# A nanobody against a Thermus DNA-binding protein

The target was a DNA-binding protein from Thermus.

Target sequence: MVLRRNPNPPVQGWTPTEAEWRVYTLCDGRRTEEEVARESGLGEEAYLILARLLRQGLVQPVEGARELCERIVRLLEAHLGGRAKPFAERLRACDSRERLEEEALKVALKVKLTLDKKAGEALEKAIREIFR

Starting nanobody sequence: QVQLQESGGGLVQPGGSLRLSCAASGFTFRNYYMSWVRQAPGEGREWVSSIGPSFAEMYYDDSVKGRFTIARDNVKNTLYLLMDSLKSDDTAVYYCTTADHSNYRSIGGGVWGQGTQVTVSS

Computed backbone of the complex, before any changes:
């Protein structure tokens, strides 16, 4: 599971320890929890820190391609109803986060140009926010 | 052989902390929901906390929420429970167990360790 620092953390007076800060800064949206723990050099303590940071909302998982795909498919269904099905099948064929983003934006453009301009614009905005 | 072995229990004063560990072997640990369950003397077993295959799913009984932290190391096949702000009614034998994905609060039907004693007394 890839982790990133929450860009909108809870408004709290968080004063990290040195160990907490080290783990926190390694959560860069590219490293998995195992990579963060290894690179921190903190052994088992890193996993306890990660669990605490996640529970406090200071760190969040970056959703994998499958989880993001199902989120995007629900957006498509909300705007297109049954017409979402061929697009959903197309997106479920994506095997990476990067391919999914590219294909989802292409689908939004096709919806905008050929089916429903306002739905396509809303889909594009929502998809860009999901991958931000 | 499928095995779970708890450790890290002990005697501690109220307000103190303990860290429990559970070493797992003989199965693909990283694919399982894992739970901590406790049993006080003369009482039934009580679900404490569960964690999914990753840190995306961590669940706590209301009585321990904010005081206990569950964690796992899928490289070393180890489950952890950090217990802070311990109270006398946390006194129990603590067990680690595998859990059912669809009912991770359920007690029973999984692999169980032998338990580690936690005693909180002044």
């Amino acid at each position: 599971m890839v982790l990133r620092r929450n860009p909108n953390p809870p408004v709290q007076g968080w004063t990290p320890t040195e160990a907490e800060w080290r783990v926190y800064t390694l959560c860069d949206g590219r490293r998995t929890e195992e990579e963060v723990a290894r690179e921190s050099g903190l052994g088992e303590e890193a996993y306890l820190i990660l669990a605490r940071l996640l529970r406090q909302g200071l760190v969040q998982p970056v959703e994998g391609a499958r989880e993001l795909c199902e989120r995007i498919v629900r957006l498509l269904e909300a705007h297109l109803g049954g017409r979402a099905k061929p697009f959903a099948e197309r997106l479920r064929a994506c095997d990476s986060r990067e391919r999914l983003e590219e294909e989802a934006l292409k689908v939004a453009l096709k919806v905008k140009l050929t089916l429903d301009k306002k739905a396509g614009e809303a889909l594009e905005k929502a998809i860009r926010e999901i991958f931000r | 052989q499928v095995q779970l072995q708890e450790s890290g229990g002990g005697l501690v004063q109220p307000g103190g902390s303990l860290r429990l560990s559970c070493a797992a072997s003989g199965f693909t640990f990283r694919n399982y929901y894992m739970s901590w369950v406790r049993q006080a003397p003369g009482e039934g077993r009580e679900w404490v906390s569960s964690i999914g295959p990753s840190f995306a799913e961590m669940y706590y009984d209301d009585s321990v929420k904010g005081r206990f932290t569950i964690a796992r190391d899928n490289v070393k096949n180890t489950l952890y429970l950090l217990m802070d702000s311990l109270k006398s009614d946390d006194t129990a034998v603590y067990y680690c167990t595998t859990a059912d994905h669809s009912n991770y609060r359920s007690i029973g039907g999984g692999v169980w360790g032998q338990g580690t004693q936690v005693t909180v007394s002044s």

All structures and binding outcomes here were predicted from models of the interface, and none was measured.

## CDR3 and the CDR2 loop

The first mutant carried G109P in the binder's CDR3 (residues are numbered sequentially along each chain). The glycine had no lasting contact with the target. Predicted binding held steady versus the starting sequence, which remained the working design. Proline made no lasting contact either, so the position probably contributed little to recognition.

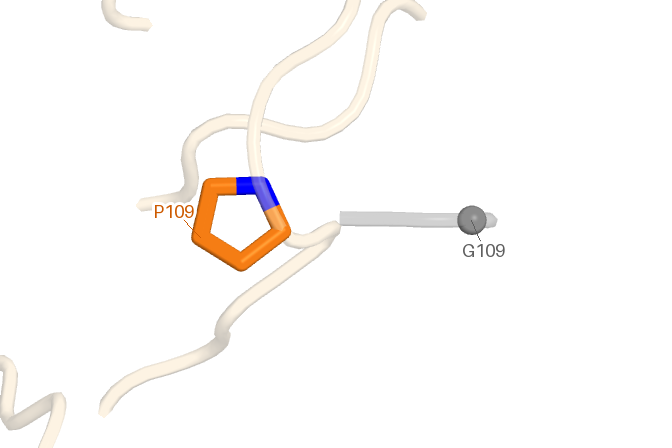
G109P, with the old residue gray and the new one orange; target residues, blue in close-ups, are too distant to be drawn here. The close-ups each come from a single predicted structure, whose polar contacts are dashed; the text goes by what most predictions agree on, which may be fewer bonds.

M58D put a carboxylate in place of a CDR2 methionine that rested on the target's A51. The change was predicted to hurt binding, and methionine stayed. The mutant could not be placed reliably on the target. A short, charged side chain was probably a poor partner for the methyl group of A51.

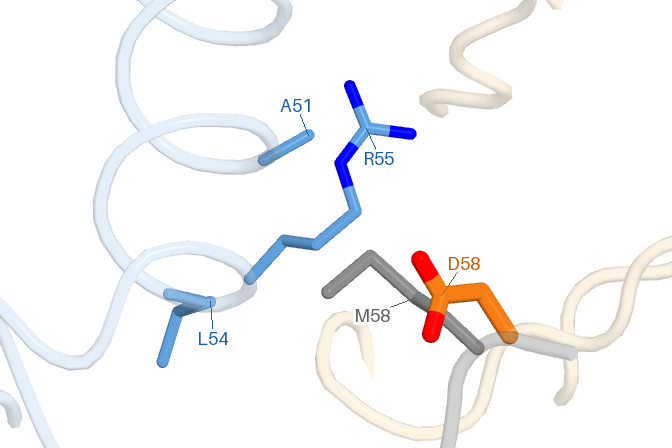
M58D, shown with target residues A51, L54 and R55.

F55V shrank a CDR2 phenylalanine that lay against the target's E33, Y47, A51 and L54. Once it was in the sequence, predicted affinity was essentially unchanged, and the mutation was not kept. Valine still reached E33 and L54. Elsewhere, binder E57 gained a salt bridge to target R74, while binder T69 lost its packing against target A51. A smaller hydrophobic group apparently sufficed here.

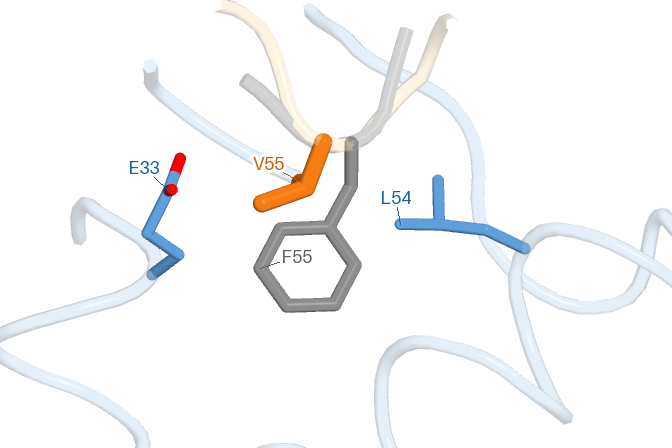
F55V, shown with target residues E33 and L54.

F55E exchanged the same ring, seated among the same target residues, for an acid. Predicted binding was sharply down, and no dependable model of the complex emerged. Glutamate would have had to shed water to enter a largely nonpolar patch, and the target's E33 may also have repelled it.

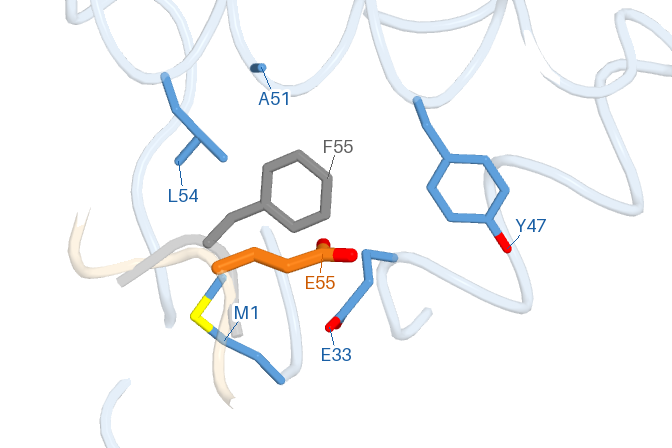
F55E, shown with target residues M1, E33, Y47, A51 and L54.

F55G removed the side chain that covered this patch altogether. Predicted binding deteriorated greatly versus the working design, which kept F55. The mutant's position on the target was uncertain. Loss of hydrophobic packing was the likely cause, perhaps compounded by a more flexible loop.

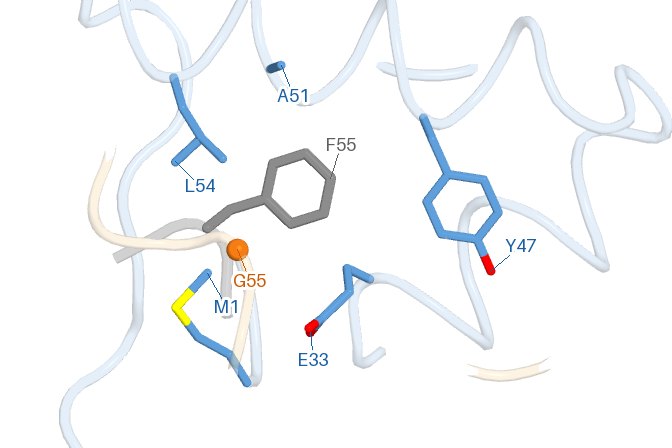
F55G, shown with target residues M1, E33, Y47, A51 and L54.

M58F replaced the methionine beside target A51 with an aromatic ring. The change was predicted to help binding, and this mutant became the working design. F58 lay against the target's L54 and R55. Its neighbours gained contacts too, binder F55 with target L50 and binder A56 with target L54. The flat ring probably covered the leucine and the long arginine side chain better than a flexible methionine could.

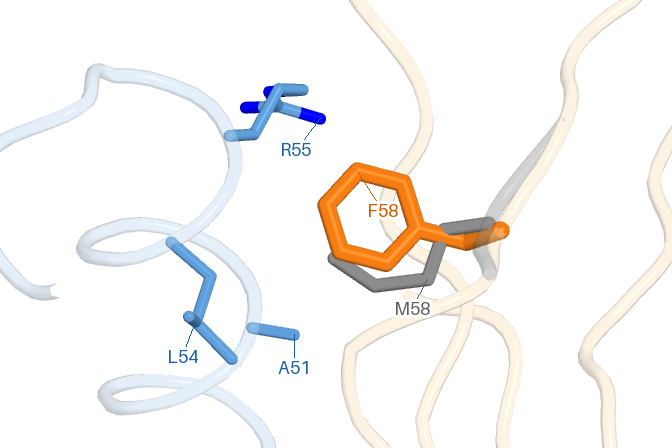
M58F, shown with target residues A51, L54 and R55.

F58V traded that ring, with its contacts to target L54 and R55, for a short branched side chain. Once valine was in place, predicted affinity was far lower, and F58 was retained. Modelling gave no trustworthy arrangement of the two proteins. Hydrophobicity alone seemed insufficient at this position, where the side chain probably also needed the length to reach the target helix.

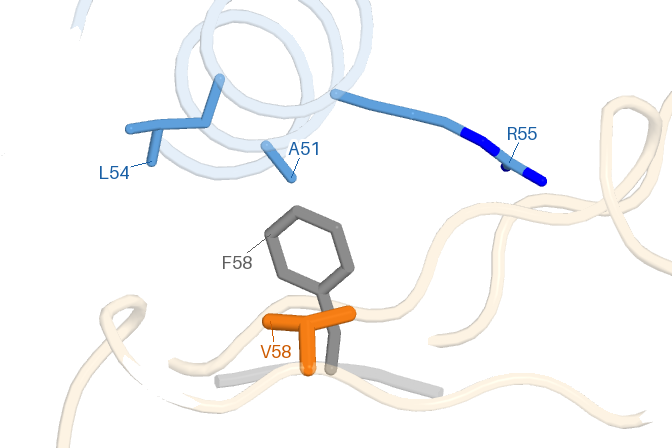
F58V, shown with target residues A51, L54 and R55.

A56F enlarged a CDR2 alanine that sat against the target's L54 and P61. The computed call was weaker binding, so alanine stayed. Phenylalanine kept both contacts and added the target's M1, E63 and R71, so the contacts alone did not explain the result. The bulky ring may have crowded the loop or screened charged groups from water.

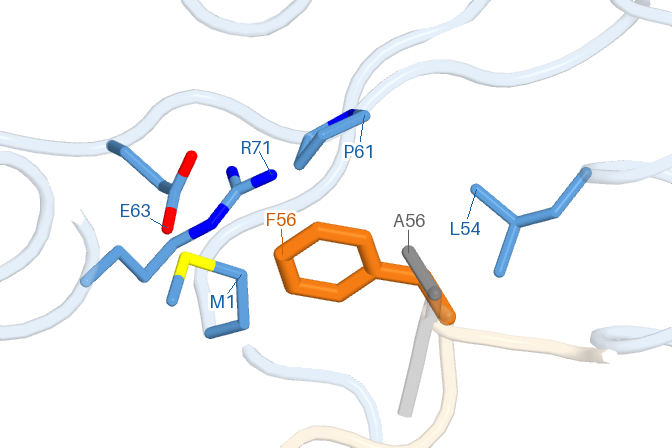
A56F, shown with target residues M1, L54, P61, E63 and R71.

## CDR1 and the target's charged side chains

R30Y replaced a CDR1 arginine that formed a salt bridge with the target's E34. Predicted binding deteriorated versus the working design, and the mutation was dropped. Tyrosine found no stable partner on the target. The simplest reading was that a useful charge pair had been lost with nothing to compensate.

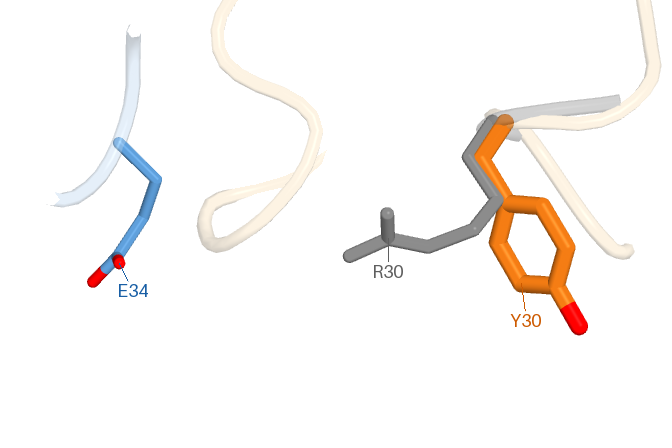
R30Y, shown with target residue E34.

Y33W enlarged a CDR1 tyrosine that had no persistent contact with the target. The change helped predicted binding and joined M58F in the working design. W33 leaned on the target's R74, while binder E57 gained packing against target R71 and R74 and a salt bridge to R74. An indole offers a broad, electron-rich face to arginine, and it may have held R74 where the glutamate could pair with it.

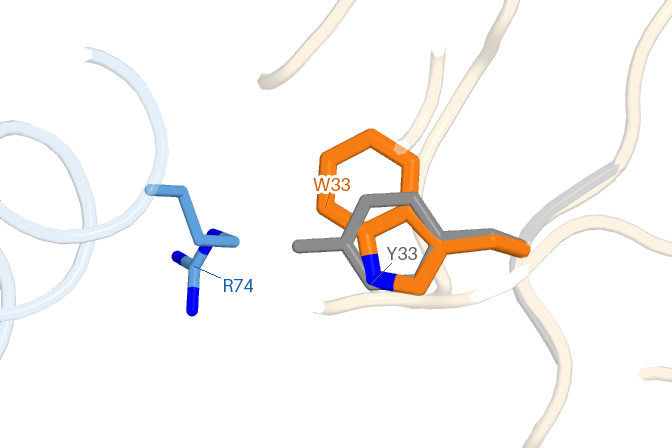
Y33W, shown with target residue R74.

## CDR2 beside the target's E33

F55L put a leucine where the binder's phenylalanine now touched target E33, Y47, L50, A51 and L54. Once it was in the sequence, predicted affinity was higher, and the mutation was carried forward. L55 packed against E33, Y47 and L50 and made a backbone hydrogen bond to E33, which also accepted a new hydrogen bond from binder S54.

The surroundings adjusted as well. Binder A56 exchanged target L54 for M1, and binder Y60 met target R55. The backbone hydrogen bond from binder F68 to target R55 was lost, as was the contact of binder A71 with target Y47. Leucine probably kept enough nonpolar surface while letting the loop settle into hydrogen-bonding range of E33.

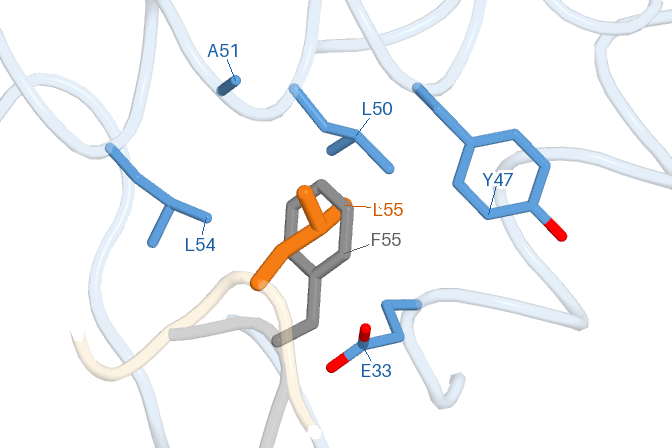
F55L, shown with target residues E33, Y47, L50, A51 and L54.

## The CDR3 edge

R105E reversed the charge of a CDR3 arginine that only grazed the target's A78 and H79. Predicted binding was down, and arginine stayed. Glutamate made no lasting contact. Packing of binder W33 against target R74 and of binder E57 against target R71 disappeared, and binder A56 moved from target M1 to L54. The acid seemed to act indirectly, perhaps by shifting how the binder sat against this arginine-bearing helix.

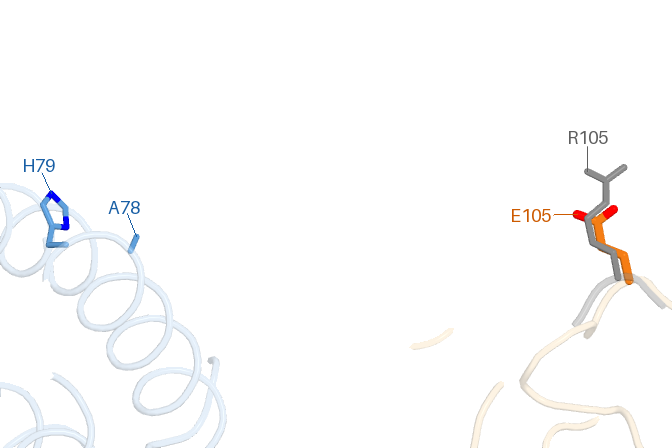
R105E, shown with target residues A78 and H79.

R105T replaced the same lightly engaged arginine with a small, neutral residue. Predicted binding held steady versus the working design, which was left as it was. Threonine just brushed the target's A78. This suggested that the positive charge was dispensable, and that R105E had suffered from adding a negative one.

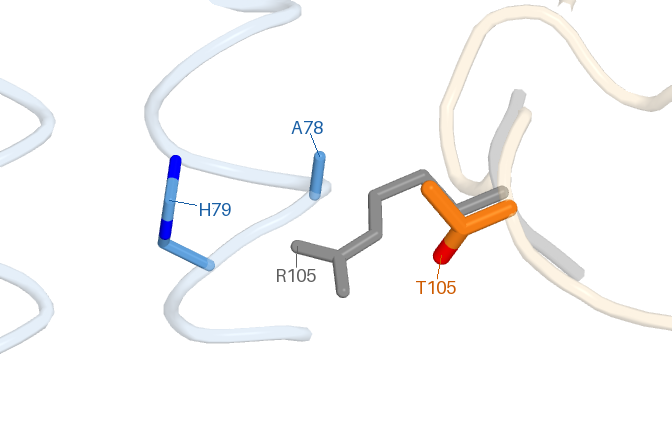
R105T, shown with target residues A78 and H79.

## CDR2 beside the target's L54

F58W widened the binder ring that lay on target L54 and R55. The change was predicted to hurt binding severely and was not kept. Tryptophan held R55 but lost L54. Although binder Y80 gained packing against target E44, the hydrogen bond from binder S54 to target E33 vanished, along with the packing of binder T69 against target R55 and of binder L82 against target L48. The indole was probably too large to fit without displacing both loop and framework.

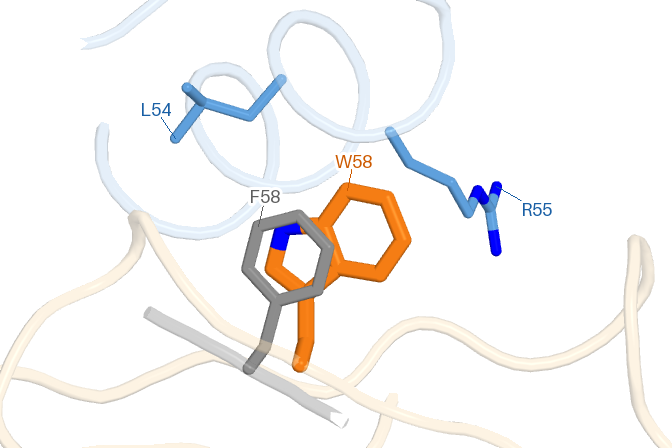
F58W, shown with target residues L54 and R55.

A56M lengthened the binder alanine, which now touched the target's M1 and P61. Once methionine was in place, predicted affinity was much lower, and alanine was retained. M56 contacted target L54 and P61. Binder L55 gained target L3 and L54 but left Y47, and binder F68 regained its backbone hydrogen bond to target R55. Binder S54 and L55 both lost their hydrogen bonds to target E33. As with A56F, extra bulk appeared unwelcome, here probably because it pushed the loop out of position.

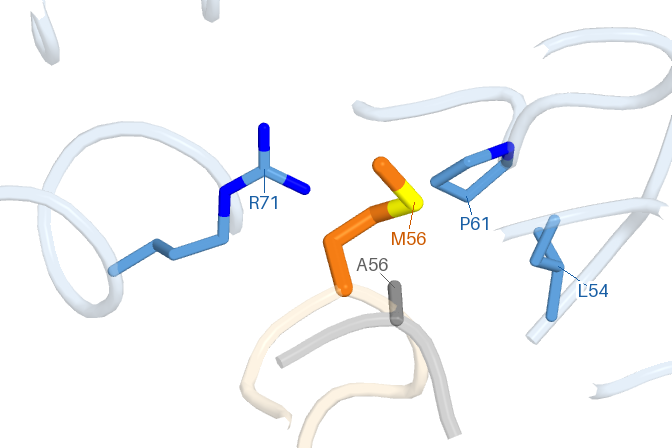
A56M, shown with target residues L54, P61 and R71.

## Polar residues of CDR3 and CDR2

H101K altered a CDR3 histidine in glancing contact with the target's R74. The computed call was reduced binding, so histidine stayed. Lysine made no steady contact, and binder E57 lost its packing against target R71 and R74. Target M1 passed from binder A56 to S54, and binder Y80 gained packing against target E44. A positive charge near the two arginines may have repelled them or competed for E57.

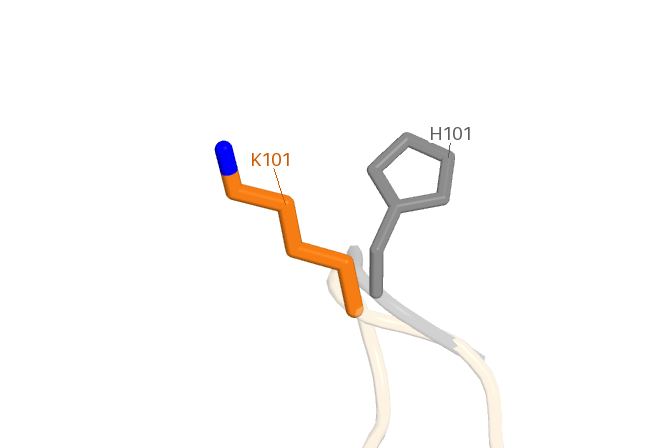
H101K, with no target residue near enough to be drawn.

S54G removed the CDR2 serine side chain that hydrogen-bonded to the target's E33. Predicted binding deteriorated steeply versus the working design, which kept serine. No reliable binding geometry was found for the mutant. Glycine probably cost both the hydrogen bond and some of the loop's rigidity.

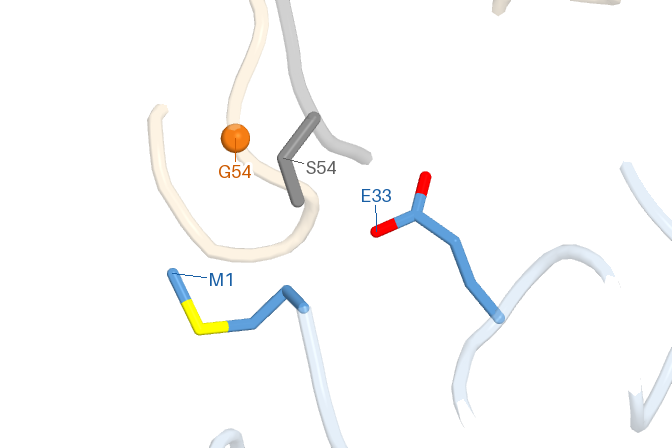
S54G, shown with target residues M1 and E33.

## The whole interface

The best design carried Y33W+F55L+M58F. It was predicted to bind far better than the start, although its interface was modelled with only moderate confidence.

Final nanobody sequence: QVQLQESGGGLVQPGGSLRLSCAASGFTFRNYWMSWVRQAPGEGREWVSSIGPSLAEFYYDDSVKGRFTIARDNVKNTLYLLMDSLKSDDTAVYYCTTADHSNYRSIGGGVWGQGTQVTVSS

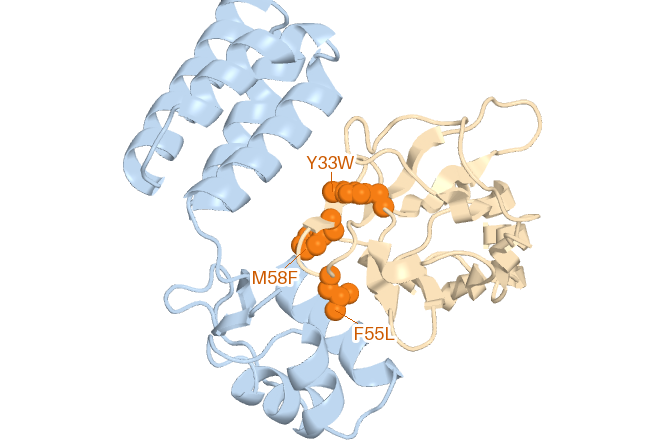
The final complex, with the target pale blue, the binder pale orange and the side chains changed by Y33W+F55L+M58F as orange spheres.

The predictions favored an interface centred on the binder's CDR2, with each side chain sized to its site. Serine at 54 supplied a hydrogen bond to target E33. Position 55 needed a hydrophobic residue, with leucine the best tried against target E33, Y47 and L50. Position 56 did best as a small alanine, and position 58 as a phenylalanine spanning target L54 and R55.

Around this core, the models favored binder W33 and E57 together at target R74, and arginine over tyrosine at binder position 30. The framework also contributed, although its residues were not varied: binder R19 and K76 paired with target E45 and E44, while binder Y60, T69, Y80 and L82 lined the same helix.

The changes to avoid, on these predictions, were glycine at binder position 54 or 55, an acid at 55, 58 or 105, lysine at 101, bulk at 56, and a side chain as short as valine or as large as tryptophan at 58.